Editing a nanobody against a nitrate reductase chaperone

The target is the nitrate reductase molybdenum cofactor assembly chaperone from Vulcanisaeta: MNRQSILELIADLLEYPTAKLISDLKLMSVNDGYGIGEIEIFIREVLSRDLYYLQEIYVETFDMSSKTNLYLSYHVYGDRSKRGLFLASLMELYNKYGFNYNRNELPDYIPTILRFIAKCNNKCIKDTQFKHLISVLSDAIDKIRKNMPQENPYIHLLNAVKIMLSEIER

The starting nanobody, numbered sequentially along its chain, is: QVQLQESGGGLVQPGGSLRLSCAASGSIGRFYFLGWYRQPPGKQREWVATISIFDRTQYADSVKGRFAISRDNAKNTVYLQMNDLKPEDTAVYYCNAKRNDRESWGQGTQVTVSS

A model of the two together, with the target as the first chain:
């Protein structure tokens, strides 16, 4: 599985869990040993749980907690003007590479960022603004993980993001 | 929306082999499932084989051990290797790609197994 497919899968898994997603995860059949380490662990844990329980964990982790929410700039910038400048620069970066995203979400929603990174070609990867985004995302993921209990299954998706970012930061 | 185009069909004798190809207009590595279906003459379309995003394969009982699905993400192509072909394998074969609520189908390629 290539980097782009891995990042898109992580982005899908970091959104609110649905019955359709659980059904698809069962059919993907990750249990037979071929896979991506942390993503395999996440899928196995998710499939062992009731959907309603997983949805409650998602809301508690990402919707109700400011320390673990999925909005990048919230974790890295302490002041509203710096966050505003970062959001504007991120929208500029998306536009520069023709990236279309859900305008009902803020541009720094981590699943959106992961989908942008997944579509980023060799020219985009060398862009200084892109390299800065990777660094800021890496810092945000570290902060989110530190505030997340080890038993929370979503920690495995955040670990997978860190692995992918390490591969890009070469 | 990805566009899919099958090729490699044709006329073959019983016991023969064919390799079907399905070329995609875009990336296939992102799909949760890639598959082959077939429609025999006068019958409903039926499932043949599936390969998941994790390269796990599944087959209909009627083709197990004779058919092999594979993919090449770099070439954006899905394959169906068909061995030990039988007259009952005669059908139009369709390539399919699925992710979440999105599904794409090819136009089909005819396979005829006849002496």
């Amino acid at each position: 599985m290539n980097r782009q497919s891995i990042l898109e899968l992580i982005a899908d898994l970091l959104e609110y869990p649905t019955a359709k997603l659980i059904s698809d995860l069962k059919l993907m059949s990750v249990n037979d040993g071929y896979g991506i380490g942390e993503i395999e662990i996440f899928i196995r844990e998710v499939l062992s749980r009731d959907l309603y329980y997983l949805q409650e964990i998602y809301v508690e982790t990402f919707d109700m907690s400011s320390k673990t929410n999925l909005y990048l700039s919230y974790h890295v910038y302490g002041d509203r003007s710096k966050r505003g400048l970062f959001l504007a620069s991120l929208m500029e970066l998306y536009n520069k590479y023709g990236f279309n995203y859900n305008r009902n979400e803020l541009p720094d929603y981590i699943p959106t960022i992961l989908r942008f990174i997944a579509k980023c070609n060799n020219k985009c990867i060398k862009d200084t603004q892109f390299k800065h985004l990777i660094s800021v995302l890496s810092d945000a993921i570290d902060k989110i993980r530190k505030n997340m209990p080890q038993e929370n299954p979503y920690i495995h998706l955040l670990n997978a993001v860190k692995i992918m970012l390490s591969e890009i930061e070469r | 929306q990805v566009q899919l185009q099958e090729s490699g069909g044709g006329l073959v004798q019983p016991g023969g082999s064919l390799r079907l190809s399905c070329a995609a207009s875009g990336s296939i590595g992102r799909f949760y499932f890639l598959g082959w279906y077939r429609q025999p003459p006068g019958k409903q379309r039926e499932w043949v084989a599936t390969i998941s995003i994790f390269d796990r394969t599944q087959y209909a009982d009627s083709v197990k051990g004779r058919f092999a699905i594979s993919r090449d993400n770099a070439k954006n192509t899905v394959y169906l290797q068909m061995n030990d072909l039988k007259p009952e394998d005669t059908a139009v074969y369709y390539c399919n790609a699925k992710r979440n609520d999105r599904e794409s189908w090819g136009q089909g390629t005819q396979v005829t197994v006849s002496s």

All structures and binding effects here are computed estimates that only experiments could confirm.

Problem: What happens when the nanobody takes Ile53Trp and Gln58Tyr?

Solution: The mutant ranks far worse than the start, which remains the working design. In CDR2, Ile53 rests against target Met1 and Met28, while Gln58 only grazes target Leu27. The mutant cannot be placed reliably on the target. Tryptophan may be too bulky for position 53, though either edit could be responsible.

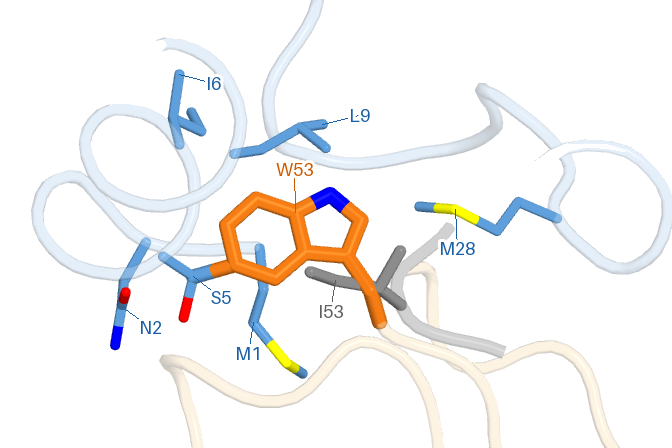
Ile53Trp is shown near target Met1 and Met28, with the old side chain gray, the new one orange and target residues blue. Dashes in these pictures mark polar contacts in a single prediction; the discussion ignores those that don't recur across predictions.

Problem: How do Gly29Ala, Arg30Ser and Lys98Arg fare together?

Solution: They are predicted to improve binding and enter the working design. In CDR1, Ala29 keeps the backbone hydrogen bond to target Ser5 and adds contact with Gln4. Ser30 lies against target Glu8, giving up arginine's salt bridge. In CDR3, Lys98 had no steady partner, whereas Arg98 pairs with target Asp24 despite the like charge of nearby Lys20.

Elsewhere, binder Tyr32 gains target Leu21, Ile53 gains Ser5, and Ser52 loses Met28. The new salt bridge may help, but no single edit can claim the gain.

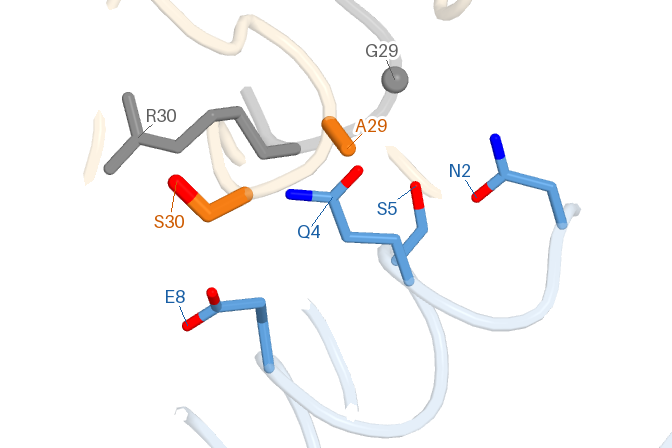
Arg30Ser and Gly29Ala appear with target Gln4, Ser5 and Glu8.

Problem: What about Gln58Glu with Asn100Leu?

Solution: This mutant ranks better and becomes the working design. Leu100 retains asparagine's backbone hydrogen bond to target Asp24 and adds packing against Lys20 and Leu21. Position 58 goes from no steady contact to brushing target Ser29. Leucine suits a neighboring leucine and the hydrocarbon stem of lysine, so it is the likelier contributor.

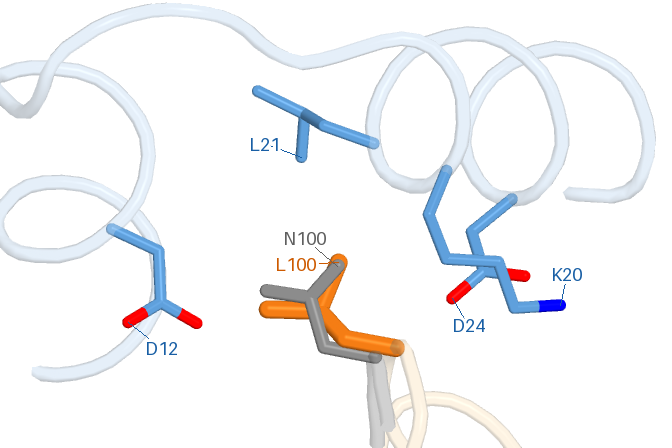
Asn100Leu is drawn beside target Lys20, Leu21 and Asp24.

Problem: What follows from Phe33Pro and Phe54Val?

Solution: Predicted binding is much weaker, so neither is kept. Phe33 covers target Asp24, Leu27 and Met28. Phe54 nestles among target Met1, Leu9, Met28, Val30, Tyr34 and Ile43, with a backbone hydrogen bond to Tyr34. No dependable pose emerges, plausibly because both rings leave largely nonpolar surfaces uncovered, and proline also constrains the loop.

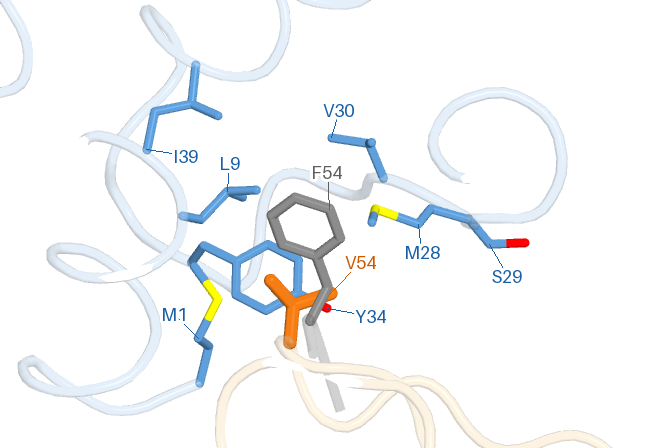
Phe54Val is overlaid on the earlier pose near target Leu9, Met28 and Tyr34.

Problem: Where do Phe54Gly and Asp101Tyr lead?

Solution: The pair ranks far worse and is dropped. The pose shifts, and Gly54 replaces the ring's packing with a backbone hydrogen bond to target Met28. Asp101 only skimmed target Lys20, whereas Tyr101 leans on it and hydrogen-bonds to Thr18. Binder Ala29 and Ile53 lose packing while Ser30 and Arg99 find new contacts. These additions apparently cannot repay an emptied hydrophobic patch.

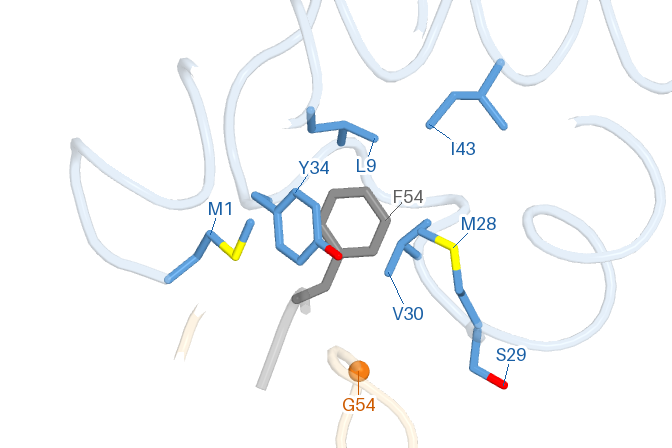
Phe54Gly is shown among target Met1, Leu9, Met28 and Ile43.

Problem: How does the design respond to Tyr32Lys and Asp101Asn?

Solution: They are predicted to weaken binding greatly and are set aside. Tyr32 packs against target Leu9, Asp12, Leu21, Asp24 and Met28 and hydrogen-bonds to Asp12, while Asp101 is peripheral. The mutant's placement is uncertain. Lysine might seem suited to the aspartates, but probably cannot replace a ring against the leucines and methionine.

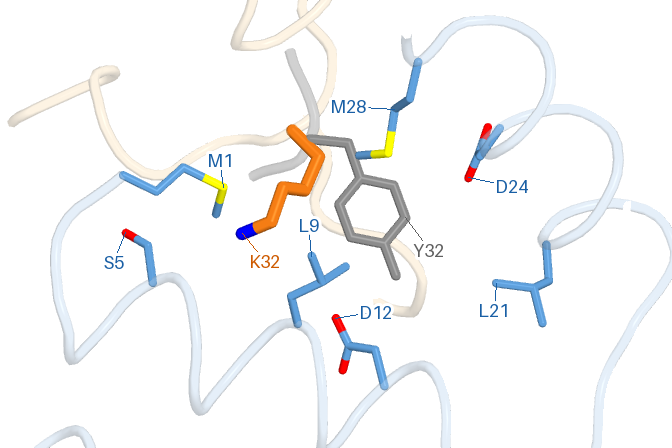
Tyr32Lys appears with target Leu9, Asp12, Leu21 and Asp24.

Problem: What is the effect of Tyr32Phe with Phe54Gly?

Solution: The mutant ranks far worse, leaving the working design unchanged. Phe32 lacks the hydroxyl for bonding to target Asp12, and Gly54 again removes the ring from its hydrophobic patch. No credible pose results. Since Phe54Gly already featured in a large loss, this says little about the hydroxyl alone.

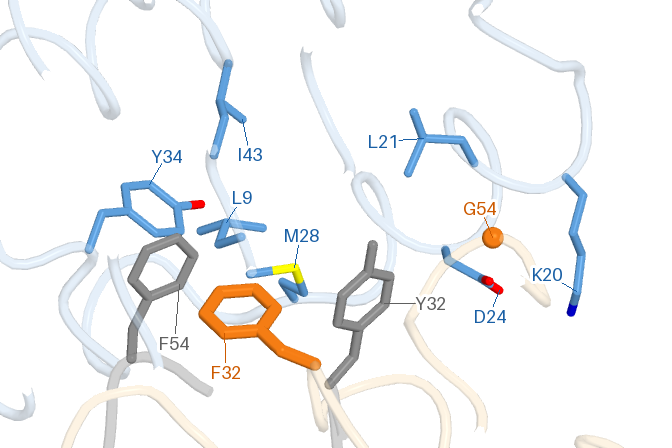
Tyr32Phe and Phe54Gly are drawn with target Leu9, Leu21, Met28 and Tyr34.

Problem: And Ser30Asn, Ile53Trp and Phe54Tyr?

Solution: Predicted binding is far weaker, and none is retained. Ser30 sits against target Glu8, Ile53 against Ser5 and Met28, and Phe54 in its nonpolar patch. With all of them enlarged, the model finds no convincing arrangement. Crowding is plausible, particularly as tryptophan accompanies a loss again, and tyrosine may bury a polar hydroxyl.

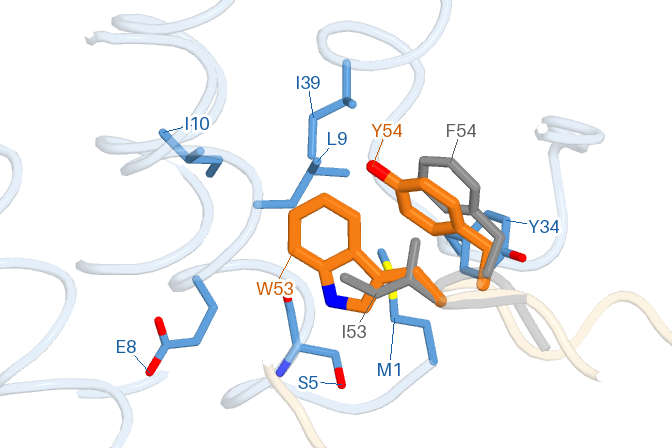
Phe54Tyr and Ile53Trp are overlaid on the earlier pose near target Met1, Ser5 and Leu9.

Problem: What do Ser30Asn and Tyr32Arg do?

Solution: They are predicted to impair binding severely and are discarded. Asparagine enlarges the residue beside target Glu8, and arginine replaces the ring spanning Leu9, Leu21 and Met28. The complex cannot be modelled reliably. As with lysine, charge at position 32 seems a poor substitute for packing, though Asn30 may contribute.

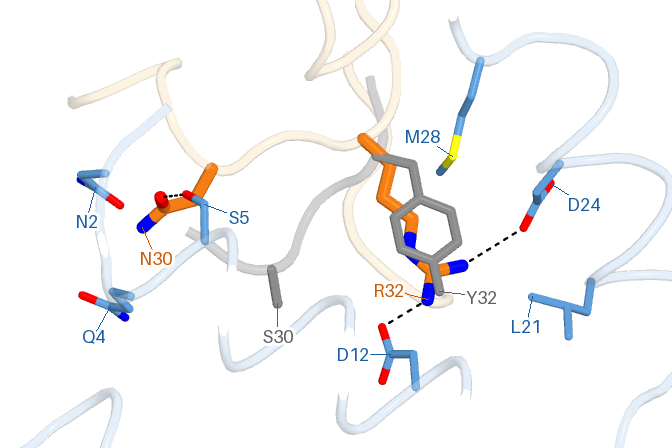
Tyr32Arg and Ser30Asn appear near target Ser5, Asp12 and Asp24.

Problem: How does a mutant carrying Ser30Gly, Phe33Val and Arg99Asn compare?

Solution: It ranks far worse and goes no further. The edits remove the side chain against target Glu8, shrink the cover over Leu27 and Met28, and take away Arg99's salt bridge to Asp12. Easing repulsion from target Arg115 seemingly does not compensate. Without a trustworthy pose, the losses cannot be apportioned.

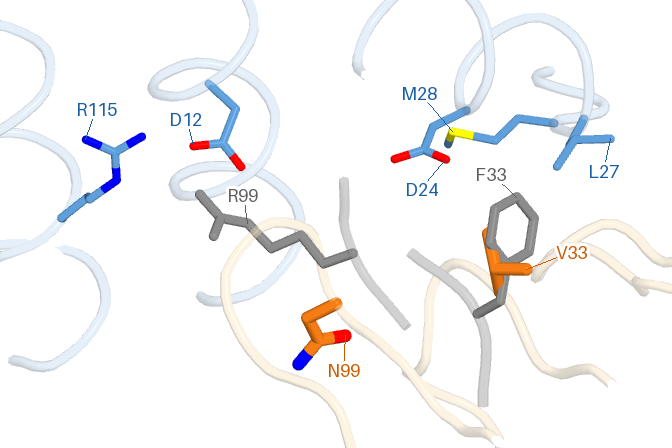
Arg99Asn and Phe33Val are shown with target Asp12, Leu27, Met28 and Arg115.

Problem: What comes of Phe54Ala and Arg98Tyr?

Solution: The pair is predicted to weaken binding sharply, so the working design stands. Alanine offers only a methyl group to the patch around target Leu9 and Ile43, and tyrosine cannot reproduce Arg98's salt bridge to Asp24. Either loss could explain why no clear pose appears.

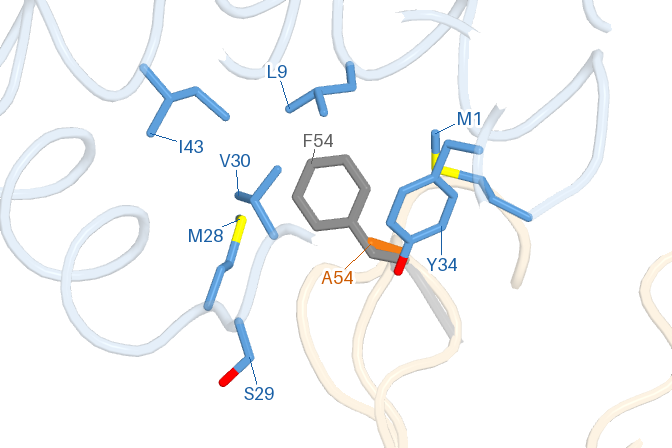
Phe54Ala is overlaid on the earlier pose beside target Leu9, Met28 and Ile43.

Problem: What if the edits are Phe33Arg and Leu100Gln?

Solution: The mutant ranks far worse and is not carried forward. Phe33 lies on target Leu27 and Met28, and Leu100 on Lys20 and Leu21. Both replacements are polar and presumably suit these greasy contacts poorly, although the mutant's position is too uncertain to check.

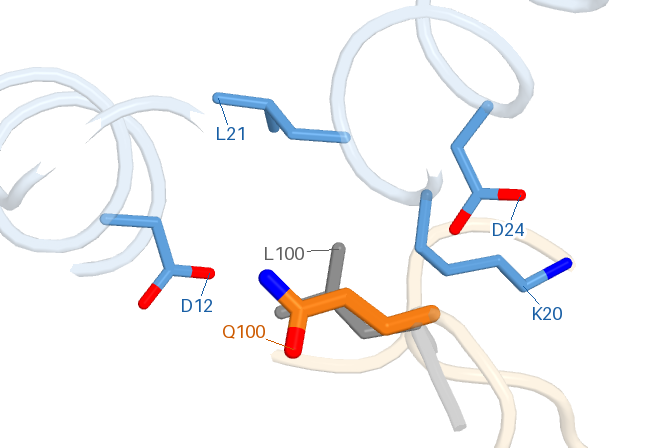
Leu100Gln is overlaid on the earlier pose near target Lys20 and Leu21.

Problem: How do Phe33Tyr and Arg56Tyr perform?

Solution: Predicted binding is much weaker, and both are dropped. Tyr33 still packs against target Leu27 and Met28 and gains hydrogen bonds to the backbone there and at Asp24. Tyr56 touches target Ser29, as arginine did. However, Phe33's packing against Asp24 disappears, along with binder Arg98's salt bridge to it. Those losses may outweigh the added hydrogen bonds.

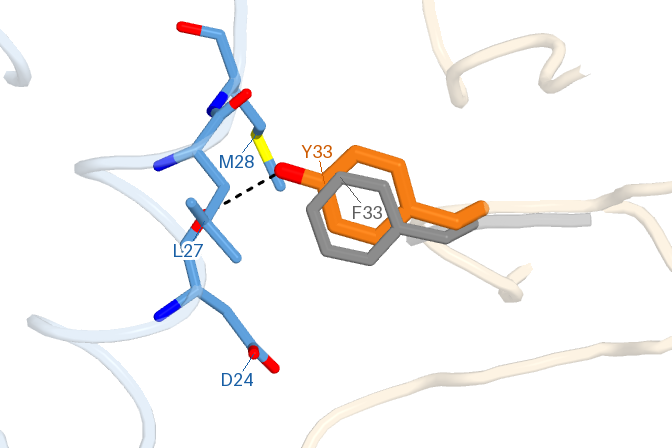
Phe33Tyr is drawn with target Asp24, Leu27 and Met28.

Problem: What results from Tyr32Leu and Glu58Gln?

Solution: They rank far worse and are left behind, with no well-defined pose. Glu58 only brushes target Ser29, and earlier working designs had glutamine there, so suspicion falls on Leu32. It is hydrophobic, but lacks tyrosine's breadth and cannot donate its side-chain hydrogen bond to target Asp12.

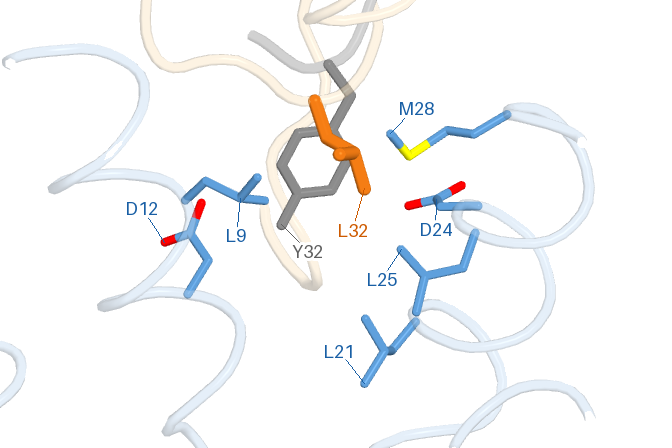
Tyr32Leu appears among target Leu9, Asp12, Leu21 and Met28.

Problem: What about Asp101Glu with Arg102Leu?

Solution: These CDR3 edits are predicted to strengthen binding and join the working design. Glu101 grazes target Lys20 just as aspartate did, and neither residue at position 102 holds a steady target contact. The contacts do not explain the gain.

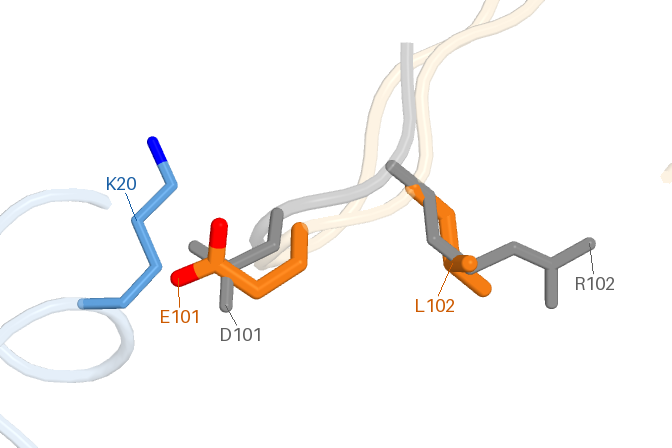
Asp101Glu and Arg102Leu are shown with target Lys20.

Problem: How do Phe33Leu and Leu100Ile turn out?

Solution: The mutant ranks far worse, has no reliable pose and is not kept. Both positions stay hydrophobic, but leucine lacks the flat ring lying over target Leu27 and Met28, and isoleucine branches closer to the backbone beside Lys20 and Leu21. Shape probably matters at one or both sites.

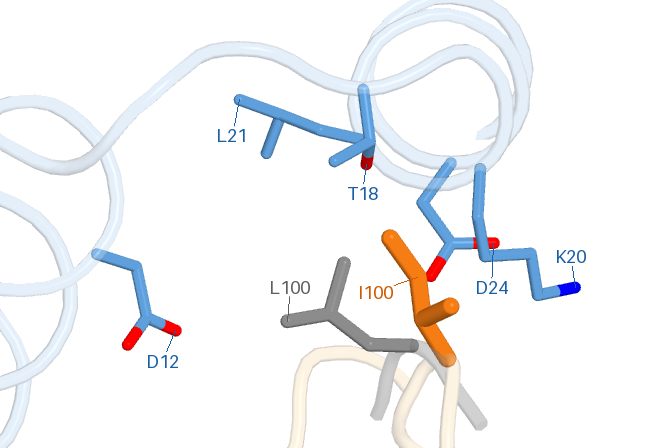
Leu100Ile is overlaid on the earlier pose beside target Lys20, Leu21 and Asp24.

The best design carries Gly29Ala, Arg30Ser, Gln58Glu, Lys98Arg, Asn100Leu, Asp101Glu and Arg102Leu, and ranks far better than the start, with a confidently modelled interface: QVQLQESGGGLVQPGGSLRLSCAASGSIASFYFLGWYRQPPGKQREWVATISIFDRTEYADSVKGRFAISRDNAKNTVYLQMNDLKPEDTAVYYCNARRLELESWGQGTQVTVSS

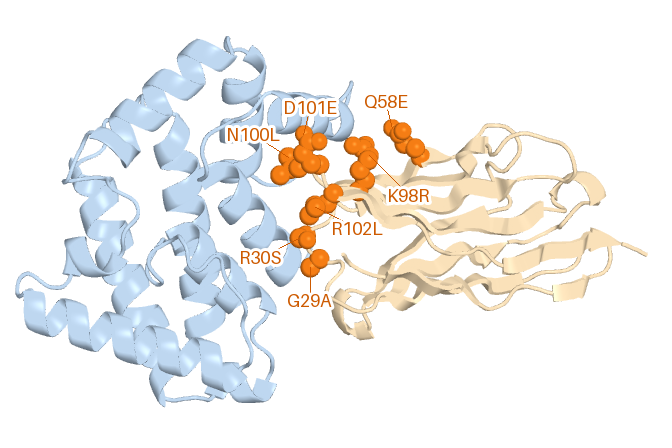
The final complex has the target pale blue, the binder pale orange and the changed side chains as orange spheres.

For this target, the predictions favor a hydrophobic core around its Met28. Binder Tyr32 spans target Leu9, Leu21 and Met28 while hydrogen-bonding to Asp12, Phe33 covers Leu27 and Met28, and Phe54 reaches Met1, Leu9 and Ile43, with the more compact Ile53 alongside.

Around that core, they favor arginines at binder positions 98 and 99 for target Asp24 and Asp12, leucine at 100 against Lys20 and Leu21, and small residues at 29 and 30 beside Gln4, Ser5 and Glu8. In the final model, binder Asp55 and framework Asn73 add hydrogen bonds near the target's amino terminus.

The predictions disfavor shrinking or charging the aromatic positions, adding a hydroxyl at 33 or 54, placing tryptophan at 53, and giving up the arginine salt bridges. Because every edit comes with others, these preferences remain inferences from combinations.